The target is a bacterial type-5 uracil-DNA glycosylase, represented by this sequence: MPGFGDPRARLLVVGLAPAAHGGNRTGRMFTGDRSGDFLYAALHRAGFANQPTSVRRDDGLALREAFITAPCRCAPPGNKPLPDELSRCSVWLDREVALLPSVSVVLALGSIGWGAALSHFARRGLAIPRPRPQFGHGGEAKIPGGPVLLGCYHVSQQNTNTGKLTAKMIDAVLGRAKELMRRMS

The starting design is a minibinder of 65 residues: DETQYNMMVLEEIKDLFLESMEEGNRASAEFIYRWARAEAKKHAGDKKVRKKGEEVLKVMDKALQ

In silico complex, binder last:
């Protein structure tokens, strides 16, 4: 399943595996479950989406200045070792990002997205700061020669139901992303 | 702190698993279970991460019964 968004995106959102968010059923990232609804509503409030809902591929949803991807896109065959499957998914991530030359801010949803983004930057030959940037909600890491990496708790029913990630919190992170995009343009 | 990062990864994998099970997507849940097993094994040398991995896998084992 491919990533979704604006090919001229300045914001790249790196989320968790799409299978857990209904994406395999619908063919669109983060579509078909409540966690995805939370994310798209936030993107709409921040001005990155033309509508607050994502229900299917042909529902008129378009992202503006943003592109959503995930480090792993598909359920692997049940008999393959997981490390090989992750390696194949990193190839897909690298290919998508190569088609997005305008990205200046990468928003990682959770520790998994953060690690995937840093691994991607390392494969591009960018210098990863030492000590390695640690994931935290609202955390920022400047990657020399690359985009700013910004963290947000992963969007899940557990985090949203318990208040660990609120609409106000994700709105603040998206607001910061917009500020960074303006400064780096 | 790599210990904290690796424990958070395991917690995030658990959340994904539970969401897949609640939605009735057993194939995705089984993939996420295999991912959790691999991730826990990868860091078993770290006592705190090993304990977190055991906790996460116990939740998944019960849900798959």
């Amino acid at each position: 399943m491919p990533g979704f968004g604006d090919p001229r995106a300045r914001l790249l959102v790196v989320g968790l595996a799409p299978a857990a968010h209904g994406g395999n059923r619908t063919g669109r990232m983060f579509t078909g479950d409540r966690s995805g609804d939370f994310l798209y509503a936030a993107l709409h409030r921040a001005g990155f989406a033309n509508q607050p809902t994502s229900v299917r591929r042909d529902d008129g949803l378009a992202l503006r200045e943003a592109f959503i991807t995930a480090p792993c896109r598909c359920a692997p065959p049940g008999n393959k070792p997981l490390p090989d499957e992750l390696s194949r998914c990193s190839v897909w991530l690298d290919r998508e990002v190569a088609l997005l030359p305008s990205v200046s801010v990468v928003l990682a949803l959770g520790s998994i997205g953060w690690g995937a983004a840093l691994s991607h930057f390392a494969r591009r030959g960018l210098a990863i700061p030492r000590p390695r940037p640690q994931f935290g909600h609202g955390g920022e890491a400047k990657i020399p020669g690359g985009p700013v990496l910004l963290g947000c708790y992963h969007v899940s029913q557990q985090n949203t139901n318990t208040g660990k990630l609120t609409a106000k919190m994700i709105d603040a992170v998206l607001g910061r992303a917009k500020e960074l995009m303006r400064r780096m343009s | 702190d790599e210990t904290q990062y690796n424990m958070m990864v395991l917690e995030e994998i658990k959340d994904l698993f539970l969401e897949s099970m609640e939605e009735g997507n057993r194939a995705s849940a089984e993939f996420i279970y295999r991912w959790a097993r691999a991730e826990a094994k990868k860091h078993a040398g770290d006592k705190k991460v090993r304990k977190k991995g055991e906790e996460v896998l116990k939740v998944m084992d019960k849900a798959l019964q």

All structures and binding outcomes described here are computed predictions, and none comes from an experiment.

The site is a patchwork of helices and loops, met chiefly by the binder's first helix. At one end, binder Tyr5 and Val9 lie against target Ser111, while binder Glu12 hydrogen-bonds to the backbone of target Ser111 and Ile112. Farther along, binder Asp15 bonds to target His154, and binder Glu19 to target Ser35 and the backbone of Gln157. Between these two acids, binder Leu16 rests on the target's own Leu16, Ala20 and His21. The second helix adds contacts around target Leu82. Each variant is built on, and compared with, the best design so far, called the template.

The first variant has glutamate in place of binder Val9 and aspartate in place of Glu23, and its predicted affinity is lower. In the template, Val9 covers target Ser111 and Ile112, while Glu23 lies near the like charge of target Asp33. The variant has no reliable modelled pose, but plausibly one swap puts a charge against a hydrophobic side chain while the other leaves the repulsion unresolved.

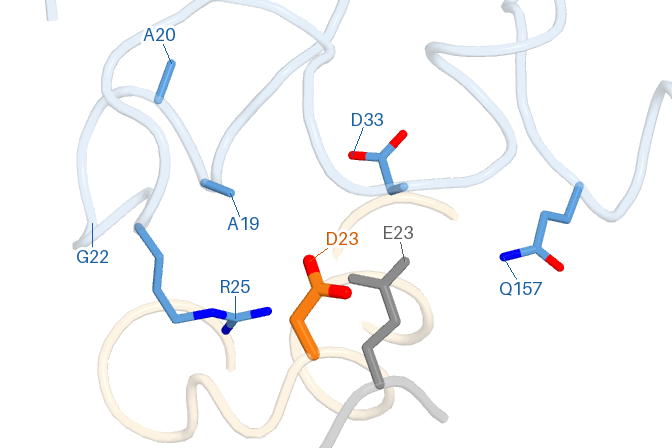
Aspartate in place of Glu23 near target Asp33 and Gln157, with the old side chain gray, the new one orange and target residues blue. Dashes in these pictures mark polar contacts in a single prediction; the text follows the consensus of the predictions, so the two can differ.

With valine in place of Tyr5 and tryptophan in place of both Glu12 and Glu23, computed binding goes down sharply. Tyr5 and Glu12 both hydrogen-bond to the backbone of target Ser111 in the template. Valine has no polar group to offer, and a bulky indole is a poor mimic of a carboxylate. The new arrangement is uncertain, and no single swap can be blamed.

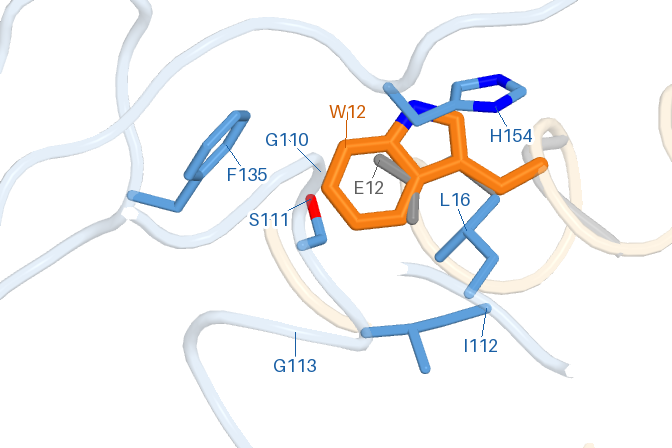
Tryptophan in place of Glu12, laid onto the template's pose beside target Ser111, Ile112 and His154.

Aspartate in place of Glu12, together with isoleucine in place of Glu22, is predicted to weaken binding. Glu22 only grazes target Gln157, so suspicion falls on position 12. Aspartate keeps the charge but is one methylene shorter and may fail to reach the target backbone, although there is no dependable pose to confirm this.

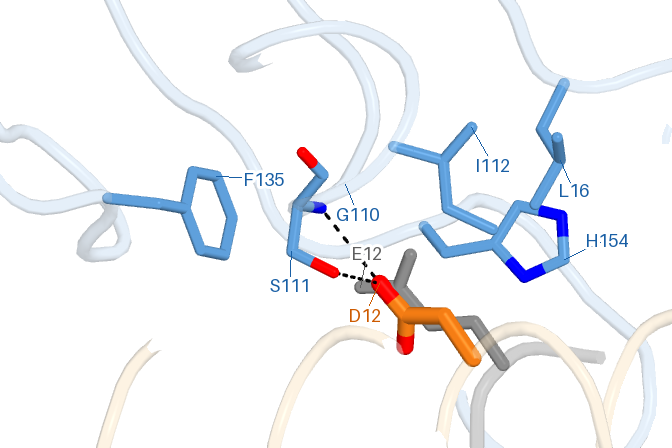
Aspartate in place of Glu12, with target Gly110, Ser111 and Ile112.

Methionine in place of both Leu16 and Glu19 leaves predicted affinity about the same. Met16 stays on target Leu16 and meets Ala17, while Met19 takes over the contact with target Ala20 and His21, giving up the glutamate's hydrogen bonds. New packing may offset the lost polar contacts. Neither swap is kept.

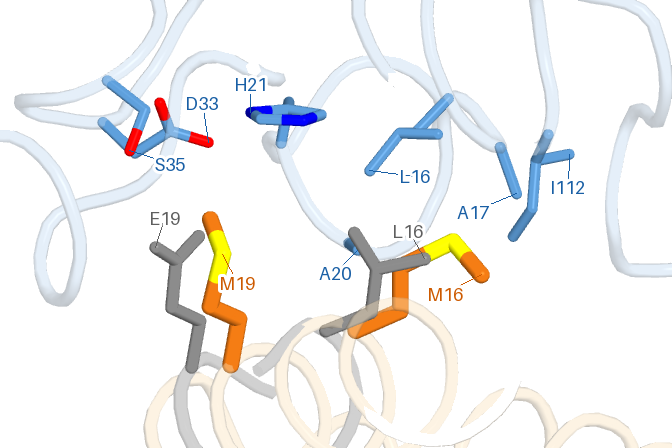
Methionine in place of Leu16 and Glu19, among target Leu16, Ala17, Ala20 and His21.

Computed binding is essentially unchanged with tyrosine in place of Leu16 and alanine in place of Ser20. The tyrosine lies against target Leu16 and hydrogen-bonds to its backbone, but no longer covers target Ala20 and His21. The serine has only a glancing contact to lose. Position 16 appears to accept several large side chains, and the template stands.

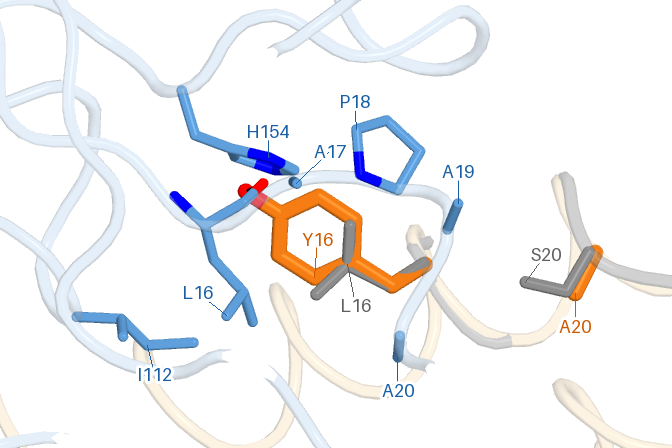
Tyrosine in place of Leu16 and alanine in place of Ser20, along target Leu16 to Ala20.

Glutamate in place of Asp1 and arginine in place of Glu19 make little difference to predicted affinity. The binder's N-terminus loses its backbone hydrogen bond to target Gln134. Arg19 trades the bonds to target Ser35 and Gln157 for a salt bridge with target Asp33, which may be why the charge reversal is tolerated. These swaps are also set aside.

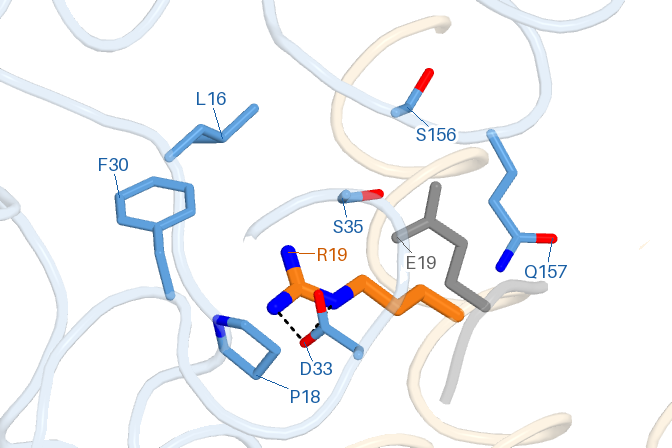
Arginine in place of Glu19, with target Asp33, Ser35 and Gln157.

When threonine stands in place of both Asp15 and Leu16, computed binding goes down. The variant cannot be placed with confidence. The swaps remove the carboxylate that bonds to target His154 and the leucine that covers target Leu16. Threonine is probably too small to replace that packing, and its branched side chain is generally unfavorable in a helix.

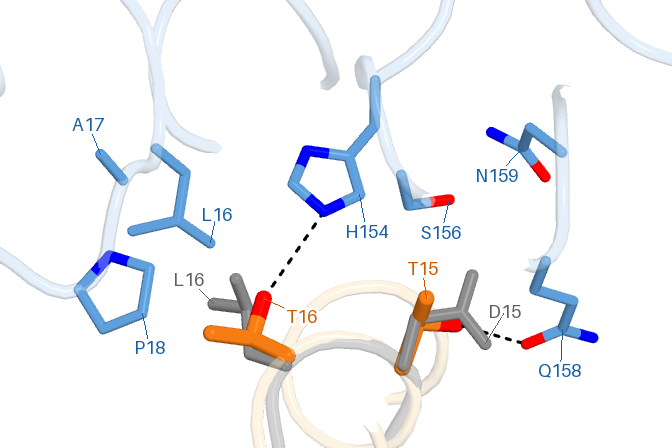
Threonine in place of Asp15 and Leu16, near target Leu16, His154 and Gln158.

Serine in place of Asp1 with aspartate in place of Glu19 is predicted to strengthen binding. Ser1 preserves the backbone bond to target Gln134. Asp19 keeps the bonds to target Ser35 and Gln157 and adds one to Gln158, which binder Leu18 and Glu22 now also engage. Binder Glu12 gains packing against target Ile112. The shorter acid may let the helix settle closer, though its effect is not isolated. This variant becomes the template.

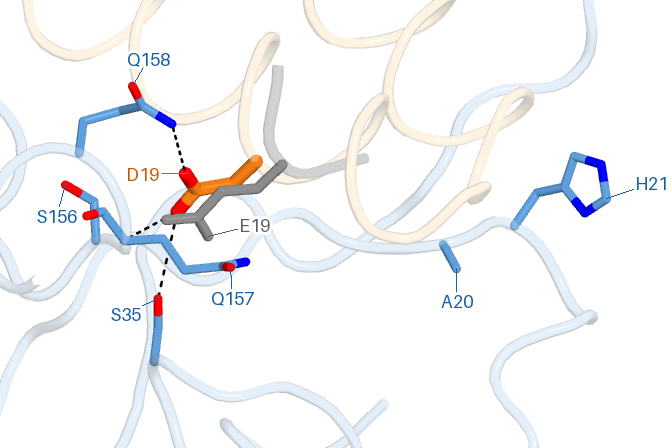
Aspartate in place of Glu19, with target Ser35, Ser156, Gln157 and Gln158.

With leucine in place of Glu12 and arginine in place of Asp15, predicted affinity is much lower. No trustworthy pose emerges, so the explanation is inferred from the template. A leucine side chain cannot hydrogen-bond to the backbone of target Ser111 and Ile112, and arginine puts a long cation where a compact acid meets target His154.

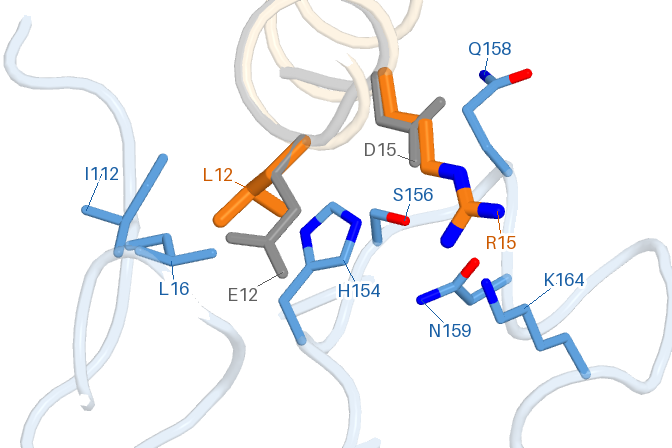
Leucine in place of Glu12 and arginine in place of Asp15, superimposed on the template's pose by target Ile112, His154 and Gln158.

Leucine in place of both Ile13 and Ile32 makes computed binding go up. Ile13 merely brushes target Ile112, whereas Leu13 packs against it. On the second helix, Leu32 comes just within reach of target Leu16 and Pro18. Binder Leu16, Asp19 and Ser20 also pick up target Pro18, although Glu22 and Ser28 lose hydrogen bonds. Since the side chains are isomers, the gain probably reflects shape or leucine's greater preference for helices. Both swaps pass into the template.

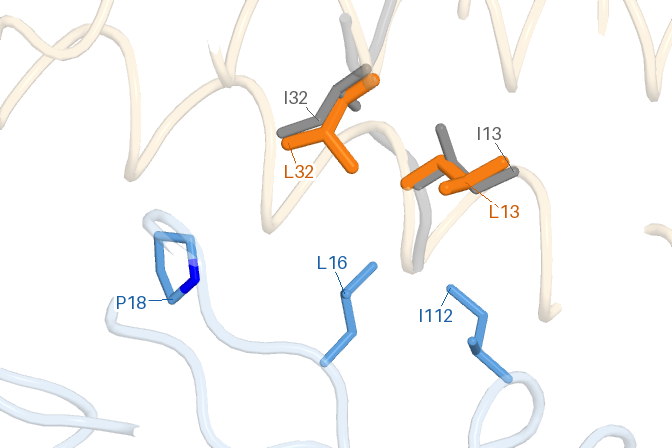
Leucine in place of Ile13 and Ile32, with target Leu16, Pro18 and Ile112.

Tyrosine in place of Asp15, paired with threonine in place of Ser28, is predicted to weaken binding greatly. The ring still lies against target His154 and Gln158, but the hydrogen bond to the histidine is gone. Thr28, on the second helix, touches target Ala19 and Ala20 instead of bonding to the backbone of Pro18 and His21. Both swaps give up hydrogen bonds, and packing apparently does not compensate.

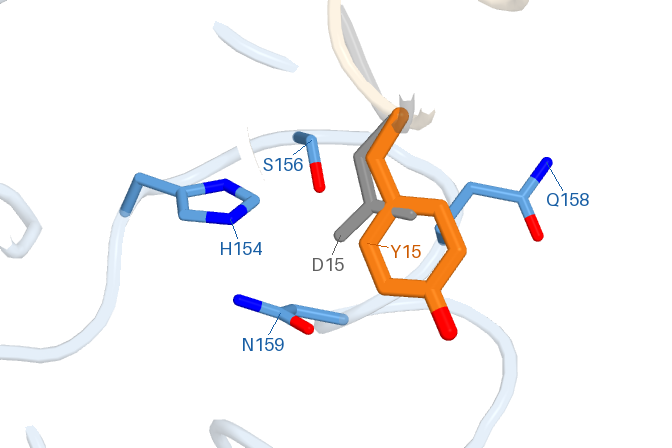
Tyrosine in place of Asp15, beside target His154 and Gln158.

A variant with arginine in place of Glu22, tryptophan in place of Glu23 and lysine in place of Phe31 has far lower predicted affinity. In the current template, Glu23 forms a salt bridge with target Arg34 and a hydrogen bond to Gln157, and tryptophan keeps neither. Lys31 leaves the phenylalanine's contacts with target His21, Cys72 and Leu82 for Ala75, while Arg22 leans on target Gln157. Removing both acids near a target arginine may contribute, as may the hydrogen bonds lost by binder Ser20 and Ser28.

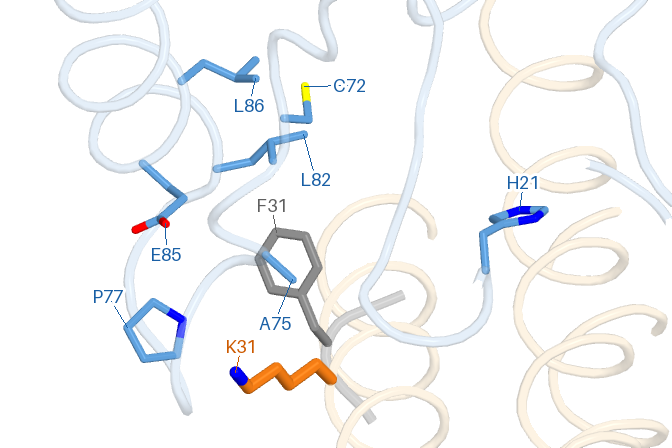
Lysine in place of Phe31, among target His21, Cys72, Ala75 and Leu82.

Lysine in place of Glu22 and aspartate in place of Glu23 send computed binding down. Lys22 makes only fleeting contact. Asp23 retains the bond to target Gln157, but loses the salt bridge to target Arg34 and sits near the negative charge of Asp33. The electrostatic balance at this end of the helix seems less favorable.

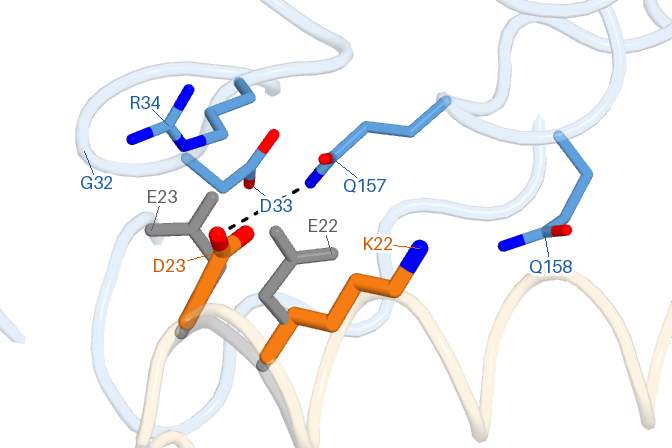
Lysine in place of Glu22 and aspartate in place of Glu23, with target Asp33, Arg34 and Gln157.

With phenylalanine in place of Tyr5, aspartate in place of Met8 and serine in place of Phe31, predicted affinity is higher. Phe5 stays against target Ser111 and Gly115 without the tyrosine's hydrogen bond. Asp8 gives up the methionine's contact with target Phe135, and Ser31 has no lasting contact at all. These losses do not explain the gain, but they suggest that the hydroxyl at position 5 and the large side chains at 8 and 31 are dispensable. All three swaps join the template.

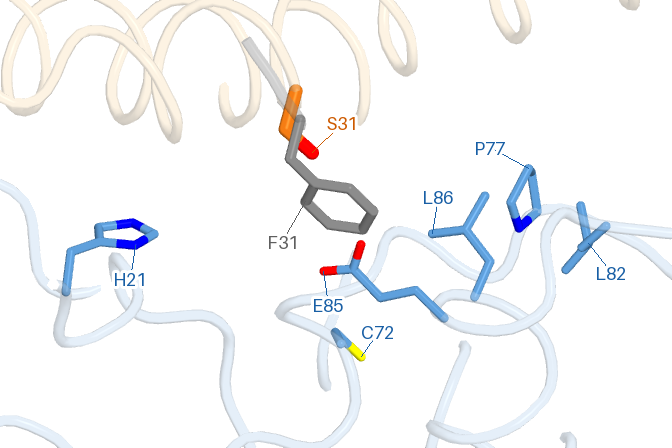
Serine in place of Phe31, with target His21, Cys72 and Leu82.

Leucine in place of both Phe5 and Lys42 is predicted to weaken binding considerably. Leu5 still meets target Ser111 but no longer reaches Gly115. On the second helix, Leu42 only skims target Leu86, where the lysine has no stable contact. The loss may come from removing the flat ring, from exposing a hydrophobic side chain, or from both, though the visible changes are small for so large an effect.

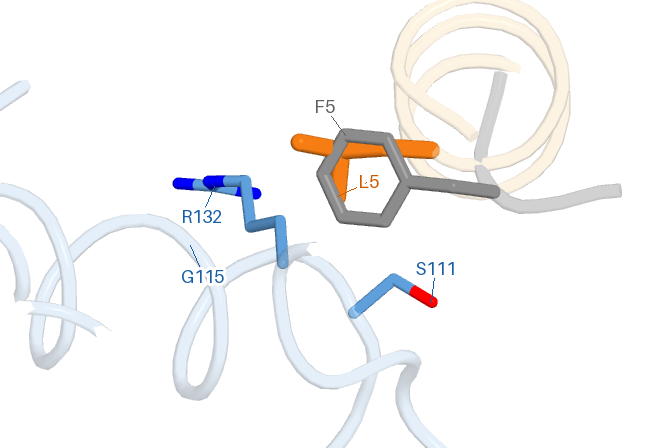
Leucine in place of Phe5, near target Ser111, Gly115 and Arg132.

Computed binding goes down steeply with asparagine in place of both Glu12 and Asp15. The modelled complex is too uncertain to show new contacts. Both swaps remove a charge, and the first also shortens the reach. Neutral amides are probably poorer partners than carboxylates for the backbone of target Ser111 and Ile112 and for target His154.

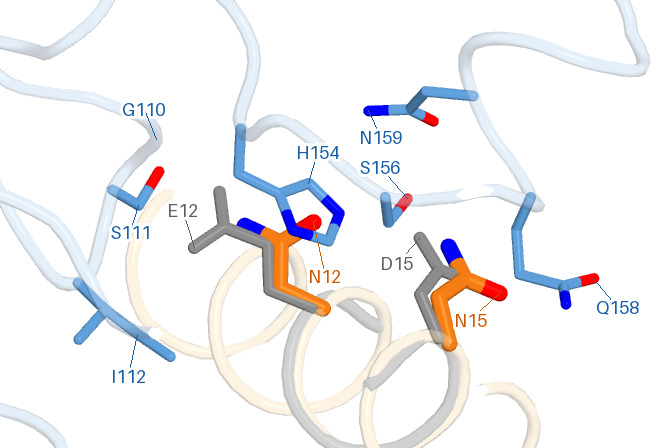
Asparagine in place of Glu12 and Asp15, overlaid on the template's pose with target Ser111, Ile112 and His154.

Asparagine in place of Asp19, aspartate in place of Glu22 and asparagine in place of Glu23 give a much lower predicted affinity. Asn19 still bonds to target Ser35 and the Gln157 backbone, but lets go of Gln158 and Ser156. The salt bridge to target Arg34, made by Glu22 in this template, disappears, as does the bond from Glu23 to target Gln157. Since methionine and arginine are tolerated at position 19 in earlier variants, the combined losses are a likelier cause than the missing charge there alone.

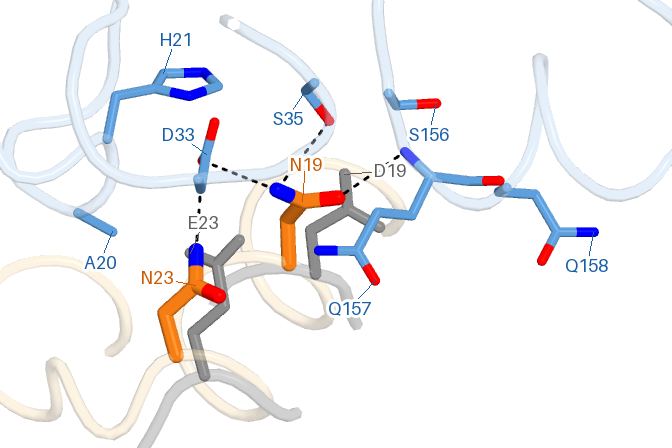
Asparagine in place of Asp19 and Glu23, with target Asp33, Ser35, Gln157 and Gln158.

The best design carries Ser1, Phe5, Asp8, Leu13, Asp19, Ser31 and Leu32, and its predicted affinity is far higher than that of the starting design. Its interface is modelled with confidence, and its sequence is: SETQFNMDVLEELKDLFLDSMEEGNRASAESLYRWARAEAKKHAGDKKVRKKGEEVLKVMDKALQ

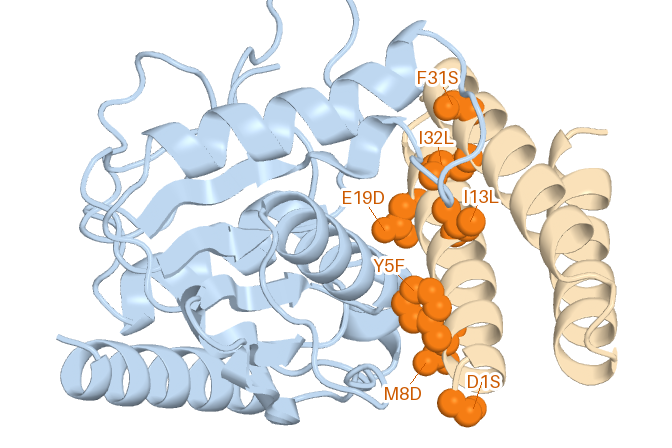
The whole final complex, with the target pale blue, the binder pale orange and side chains that differ from the start as orange spheres.

Against this target, the predictions favor a helix that presents acids of particular lengths. Glutamate at binder position 12 reaches the backbone of target Ser111 and Ile112, and aspartate at 15 meets target His154. Every variant that alters either has lower predicted affinity, though always with another swap alongside. Position 19 is more tolerant, but does best as aspartate, bonding to target Ser35, Gln157 and Gln158. Glutamates at 22 and 23 suit target Arg34 and Gln157, despite the nearby Asp33.

Around these acids, the predictions favor an aromatic ring at binder position 5 over target Ser111 and Gly115, valine at 9 and leucine at 13 against target Ile112, and a large, mostly nonpolar side chain at 16 against target Leu16. The changes to avoid, judging from swaps made in combination, are a charge at 9, a small branched residue at 16, bulky, neutral or positive replacements at 12 and 15, and shorter acids at 12, 22 or 23.